The target was a helix-turn-helix domain-containing protein from Lactobacillus.

Target sequence: MAYLKIEDACKAKNITLKDLSRLSGISERSLEWYVKQQRGPSLSRVEKLAKVLEVSPAWLVSWE

Starting nanobody binder, numbered sequentially rather than by an antibody scheme: EVQLLESGGGLVQPGGSLRLSCAASGFTSSDTIDSWVRQAPGKGPEWVSAILSSNGYTDYADSVKGRFTISRDNSKNTLYLQMNSLRAEDTAVYYCAKYVFSGGDYEYYRGQGTLVTVSS

The predicted pose of the binder on its target:
Amino acid sequence: MAYLKIEDACKAKNITLKDLSRLSGISERSLEWYVKQQRGPSLSRVEKLAKVLEVSPAWLVSWE
Amino acid sequence: EVQLLESGGGLVQPGGSLRLSCAASGFTSSDTIDSWVRQAPGKGPEWVSAILSSNGYTDYADSVKGRFTISRDNSKNTLYLQMNSLRAEDTAVYYCAKYVFSGGDYEYYRGQGTLVTVSS
Repeated sequence: MAYLKIEDACKAKNITLKDLSRLSGISERSLEWYVKQQRGPSLSRVEKLAKVLEVSPAWLVSWE
Repeated sequence: EVQLLESGGGLVQPGGSLRLSCAASGFTSSDTIDSWVRQAPGKGPEWVSAILSSNGYTDYADSVKGRFTISRDNSKNTLYLQMNSLRAEDTAVYYCAKYVFSGGDYEYYRGQGTLVTVSS
């Protein structure tokens, strides 16, 4: 169910998941799990990712 | 026994205003993103607005910016959408939705919806 727009946001900022991991402090493995929809992040991780990616936390988690 | 119950919909003239409410009950986690989603007849769902429980951050779809305001009353555990300057294209069933965060995951809940009709 949970779809995070991480890949779309990374493409828009021209950064890789490795870059996102370094900037956010969230492991590449965790980011890969979010991208593959195998696990969801905590609210604090959503806020952190949204800040690094310069998008709304609500946009990042939104359905469709 | 989690529940989300929307109210406040109805028939309103273009340019008019409505305030939607969503009463929440049975939720134990306070880490949430609360949102409004609408679905016009024959169309897919459209995200409208959201508010974060952690810091009160709000965001809006471009189509409603400047006209709609999302807010919460934590003492009543109720989410609101103030809709001003309504247009015919705002006609839709409006759903209250909640992303509830716990542990390493989150769950999505949606109410039954309340119908808003904007027509002369």

All structures, and all judgements of whether an edit strengthened, weakened or preserved binding, were computed rather than measured.

## Round 1

Y99F/F101Y removed one hydroxyl and added another in the binder's CDR3 loop. Y99 had rested on target V61, and F101 on target S42, L43 and V46. Predicted binding was reduced, so the starting nanobody remained the working design. The variant could not be placed reliably on the target, leaving the cause unclear.

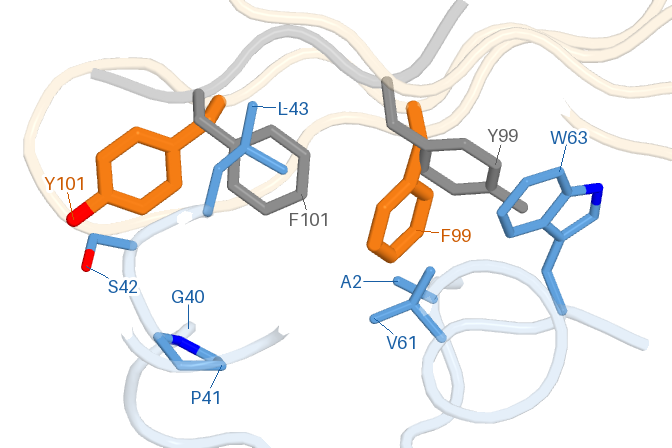
F101Y/Y99F near target G40, P41, S42 and V61, with old side chains gray, new ones orange and target residues blue. Dashes in these pictures mark polar contacts in a single prediction; a bond that most other predictions lack is treated as absent in the text.

## Round 2

D59K/G103Y changed D59 in CDR2, which had hydrogen-bonded to target S56, and G103 in CDR3, which had no stable contact. The pair was predicted to be deleterious. No dependable binding mode emerged; lysine may have forfeited the hydrogen bond, or tyrosine may have restricted the loop.

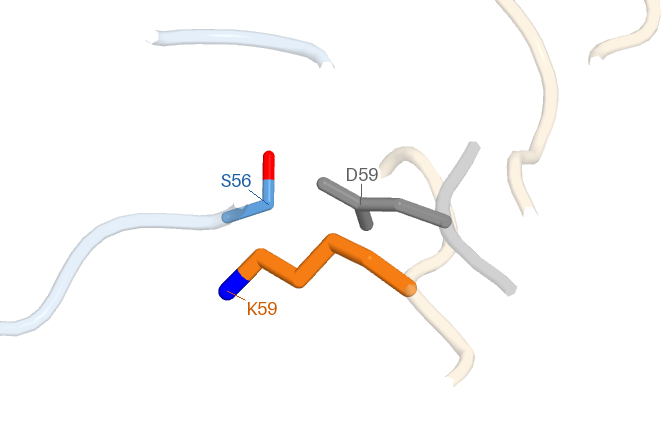
D59K beside target S56.

## Round 3

S30G/Y99L/F101Y/Y108P revisited the rings lying on target V61 and on S42, L43 and V46, and changed two residues without steady contacts, S30 in CDR1 and Y108 in CDR3. Predicted binding was essentially unchanged, and the edits were not kept. Binder L99, P108 and A97 now met target W63, while Y101 hydrogen-bonded to the target's G40 backbone. Losses elsewhere, including binder I33's contact with target A58, may have offset these gains.

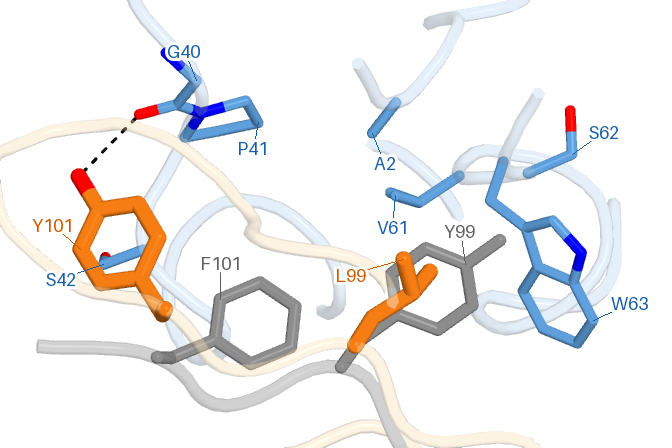
F101Y/Y99L with target G40, P41, S42, V61 and W63.

## Round 4

T32Y/A50F/S54K/Y106V spanned all three binding loops. T32 and A50 had grazed target L43 and A58 respectively, S54 had hydrogen-bonded to target E47, and Y106 had nestled among target A2, L4, P41 and V61. Predicted affinity was lower. The modelled complex was uncertain, though shrinking a well-connected ring and adding bulk at two near contacts were both plausible costs.

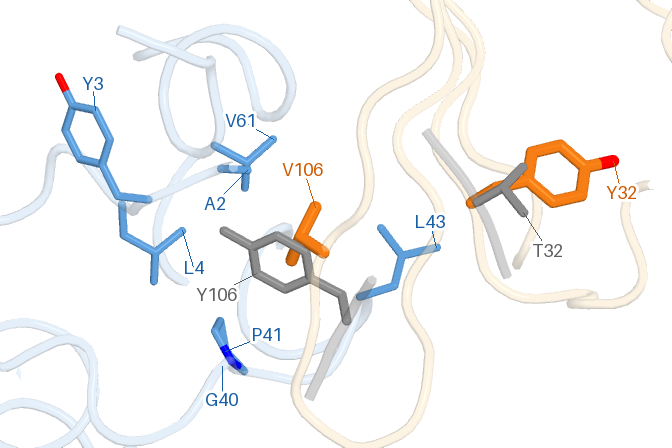
Y106V/T32Y with target A2, L4, P41, L43 and V61.

## Round 5

S54W/F101W put tryptophans in place of the serine bonded to target E47 and the ring covering target S42, L43 and V46. By the model, this variant was less likely to bind. It found no convincing orientation, perhaps because one or both large rings lacked room.

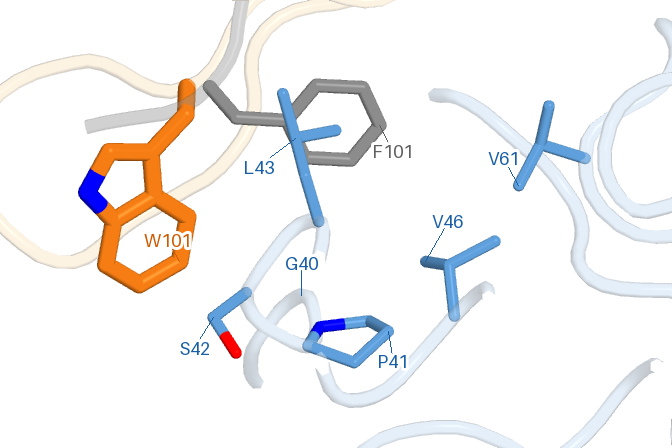
F101W near target S42, L43 and V46.

## Round 6

Y99F/F101Y/Y106W/Y108P combined the round 1 edits, facing target V61, S42, L43 and V46, with two more. Y106 had touched target A2, L4, P41 and V61, while Y108 had no regular partner. Predicted affinity was much higher, and this became the working design.

F99 now lay against target A2, V61, S62 and W63, and P108 against target M1 and W63. Y101 hydrogen-bonded to the target's G40 backbone. W106 covered target L43, V46 and V61, bonded to the P41 backbone, and paired its own backbone with that of A2. Since Y99F/F101Y alone had fared poorly, the gain required Y106W, Y108P or both. Tryptophan may have filled the hydrophobic patch that residue 101 vacated, making the edits complementary.

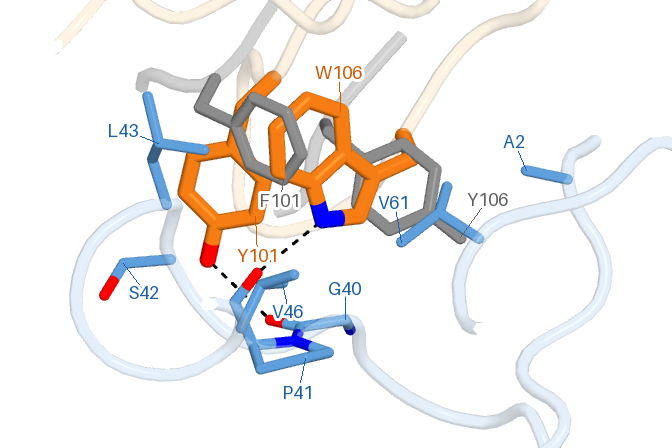
Y106W/F101Y with target A2, G40, P41, L43, V46 and V61.

## Round 7

L52W/S54F/D59T/G104S replaced a leucine lying on target L43, E47 and P57, and three residues hydrogen-bonded to target E47, S56 and G40 respectively. The set was predicted to be strongly deleterious. Without a trustworthy structure, crowding in CDR2 and disrupted hydrogen bonds remained only possible explanations.

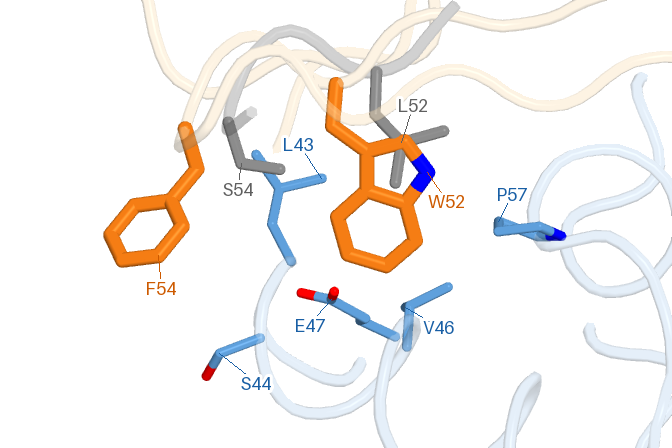
L52W/S54F near target L43, E47 and P57.

## Round 8

F99V/W106T exchanged two CDR3 rings for small branched side chains. Between them, the rings had covered target A2, L43, V46, V61, S62 and W63. Predicted binding was sharply reduced. No reliable complex was obtained, probably because valine and threonine could not bury as much nonpolar surface.

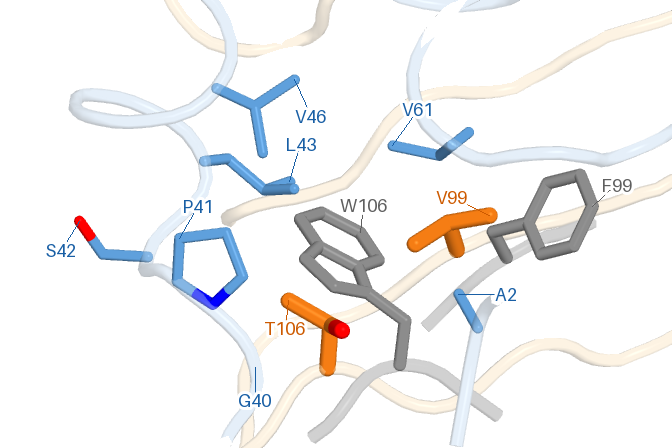
W106T/F99V with target A2, P41, L43, V46 and V61.

## Round 9

T32V/L52E/G104W/Y109I altered two light contacts, T32 with target L43 and Y109 with target W63, and two firmer ones. L52 had lain on target L43, E47 and P57, and G104 had shared a backbone hydrogen bond with target G40. The model made binding far less likely and left the arrangement unresolved. Glutamate may have repelled target E47, and tryptophan may have distorted the loop at G104.

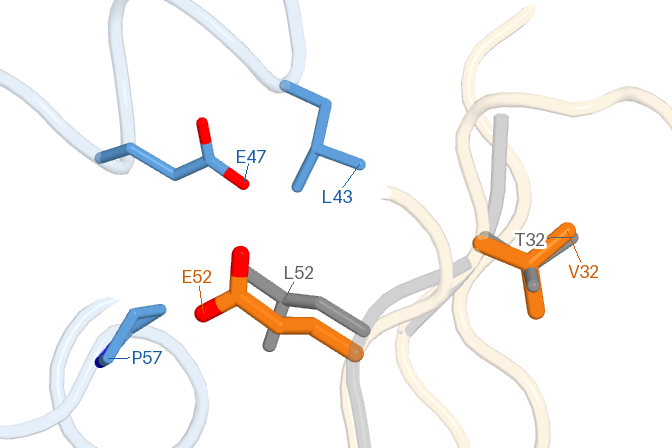
L52E/T32V near target L43, E47 and P57.

## Round 10

In S53E/S54R/D105K/Y109F, both serines had bordered target L43, with S54 also bonding to E47. D105 had touched target M1, and Y109 had skimmed target W63. The combination was predicted to be roughly neutral and was not adopted. R54 kept the L43 contact without the hydrogen bond, K105 stayed on M1, and F109 still skimmed W63. These positions appeared tolerant, although opposing effects could have cancelled.

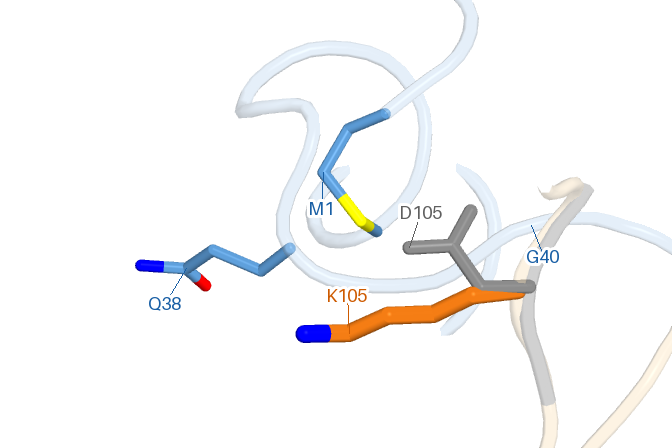
D105K with target M1, Q38 and G40.

## Round 11

I33L/S54D changed a CDR1 isoleucine seated on target L43, A58 and V61, along with the serine bonded to target E47. Predicted affinity was far lower. L33 touched target P57 and A58 but left L43 and V61, D54 sat near the likewise negative E47, and binder W106 lost its backbone bond to target A2. Charge repulsion and altered shape were both likely contributors: leucine and isoleucine are similar in size but branch differently.

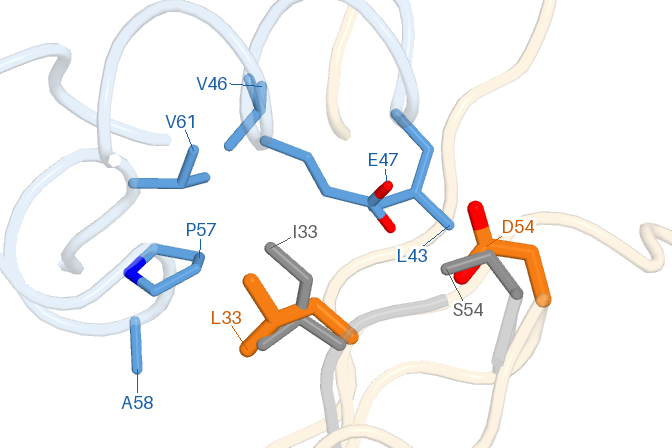
I33L/S54D with target L43, E47, P57, A58 and V61.

## Round 12

D31E/D105I replaced two aspartates, one in CDR1 touching target L43 and one in CDR3 touching target M1. Predicted binding was greatly improved, and both edits entered the working design. E31 hydrogen-bonded to the L43 backbone, I105 rested on M1, and binder N55 gained a hydrogen bond to target E47. Glutamate's extra carbon plausibly supplied reach, while isoleucine may have suited the nonpolar methionine better. Neither edit was tested alone.

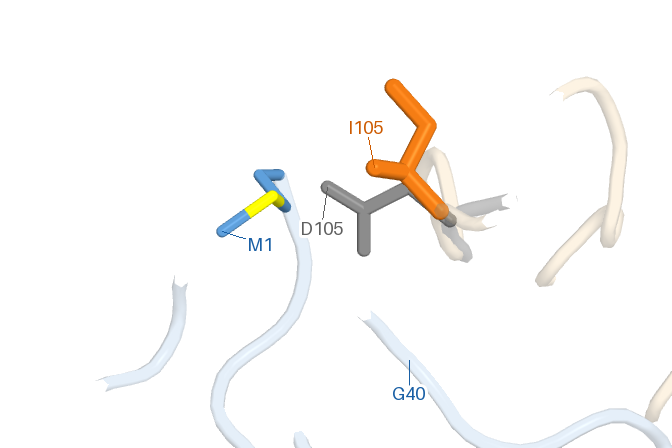
D105I beside target M1 and G40.

## Round 13

E31F/F99M replaced the glutamate bonded to the target's L43 backbone and the ring against target A2, V61, S62 and W63. Together they were predicted to be highly deleterious. F31 made no lasting contact, M99 only brushed V61 and W63, and binder W106 lost its backbone bond to A2. Phenylalanine's side chain could not supply glutamate's hydrogen bond, and flexible methionine probably filled the ring's space poorly.

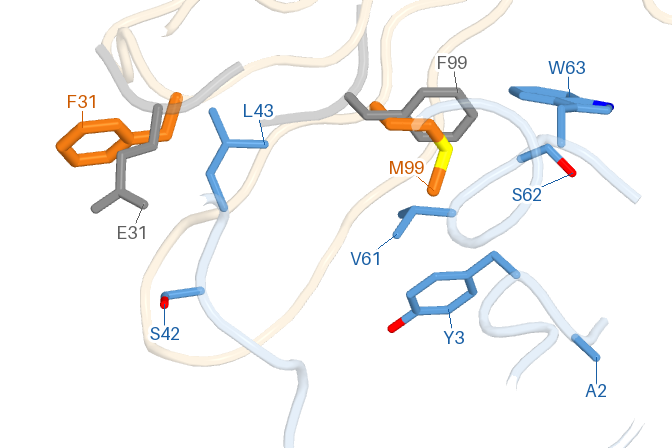
F99M/E31F with target A2, L43, V61, S62 and W63.

## Round 14

T32P/I33F/Y57R/Y101L again involved all three loops. T32 had grazed target L43, I33 had sat on L43, A58 and V61, Y57 had leaned on P57, and Y101 had spanned G40 to S42. The variant was much less likely to bind, by the model.

P32 contacted target L43, but F33 lost it, R57 scarcely reached target P57, and L101 retained only target G40, without a hydrogen bond. Binder E31 also lost its hydrogen bond. New framework contacts from binder V37 and W47 suggested a shifted fit that failed to compensate.

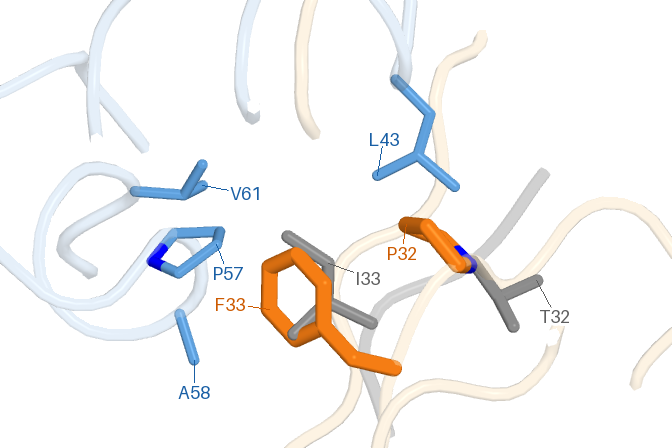
I33F/T32P with target L43, P57, A58 and V61.

## Round 15

S53E/Y57D/Y101D/G104Y introduced three acids and a ring. S53 had lightly touched target L43, Y57 had covered target P57, and both Y101 and G104 had bonded to the target's G40 backbone. Predicted affinity fell steeply. No credible placement was found; lost ring packing, added negative charge and a strained loop were all possible causes.

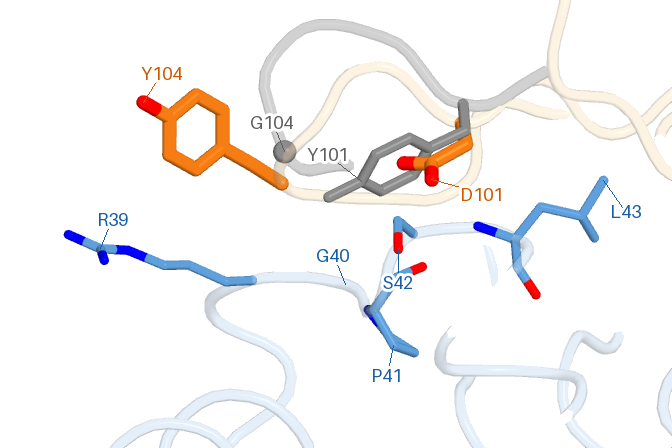
Y101D/G104Y laid onto the working design's pose, near target R39, G40, P41 and S42.

## Round 16

W106Y/Y109F restored tyrosine where tryptophan had covered target L43, V46 and V61, and trimmed a residue at the edge of target W63. Predicted binding was greatly reduced. Y106 kept the hydrogen bonds to the target's A2 and P41 backbone and added one to L43, but no longer packed against that leucine. F109 had no persistent contact. Because Y109F had been tolerated in round 10's combination, losing tryptophan was the likelier cause, suggesting that its broad surface mattered more than an extra hydrogen bond.

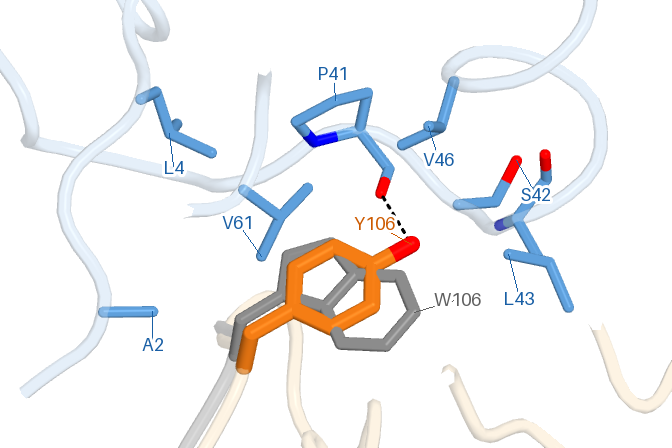
W106Y with target A2, P41, L43, V46 and V61.

## What the predictions favored

The best design came from round 12. It carried D31E/Y99F/F101Y/D105I/Y106W/Y108P and had a confidently modelled interface, with far higher predicted affinity than the start.

Final sequence: EVQLLESGGGLVQPGGSLRLSCAASGFTSSETIDSWVRQAPGKGPEWVSAILSSNGYTDYADSVKGRFTISRDNSKNTLYLQMNSLRAEDTAVYYCAKFVYSGGIWEPYRGQGTLVTVSS

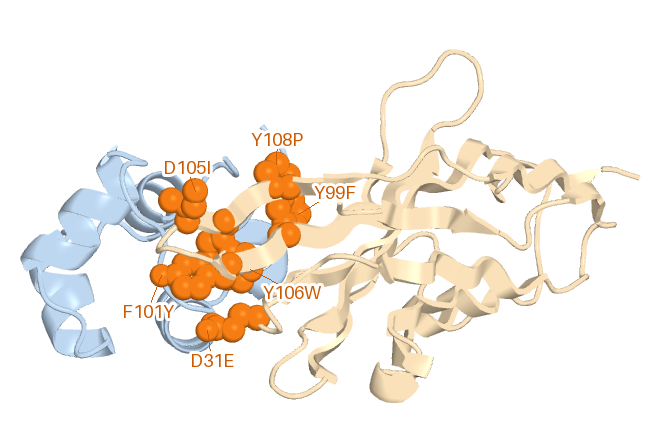
The whole final complex, with the target pale blue, the binder pale orange and side chains that differ from the start as orange spheres.

The predictions favored well-fitted nonpolar side chains over target L43, V46, V61 and W63: the binder's branched I33, aromatic F99 and W106, and compact P108, with I105 beside target M1. Hydrogen bonds to the target's backbone complemented this packing, from a long acidic side chain at binder position 31, tyrosine at 101, glycine at 104 and tryptophan at 106. In CDR2, L52 and Y57 covered target P57, while the short polar S54, N55 and D59 engaged target E47 or S56.

The predictions disfavored sets that shrank the rings at binder positions 99 and 106, reshaped I33, replaced G104, or put large rings or acids at 52 and 54 near target E47. Every round bundled edits, so these preferences depended on context: Y99F/F101Y was predicted to be deleterious alone but beneficial together with Y106W/Y108P.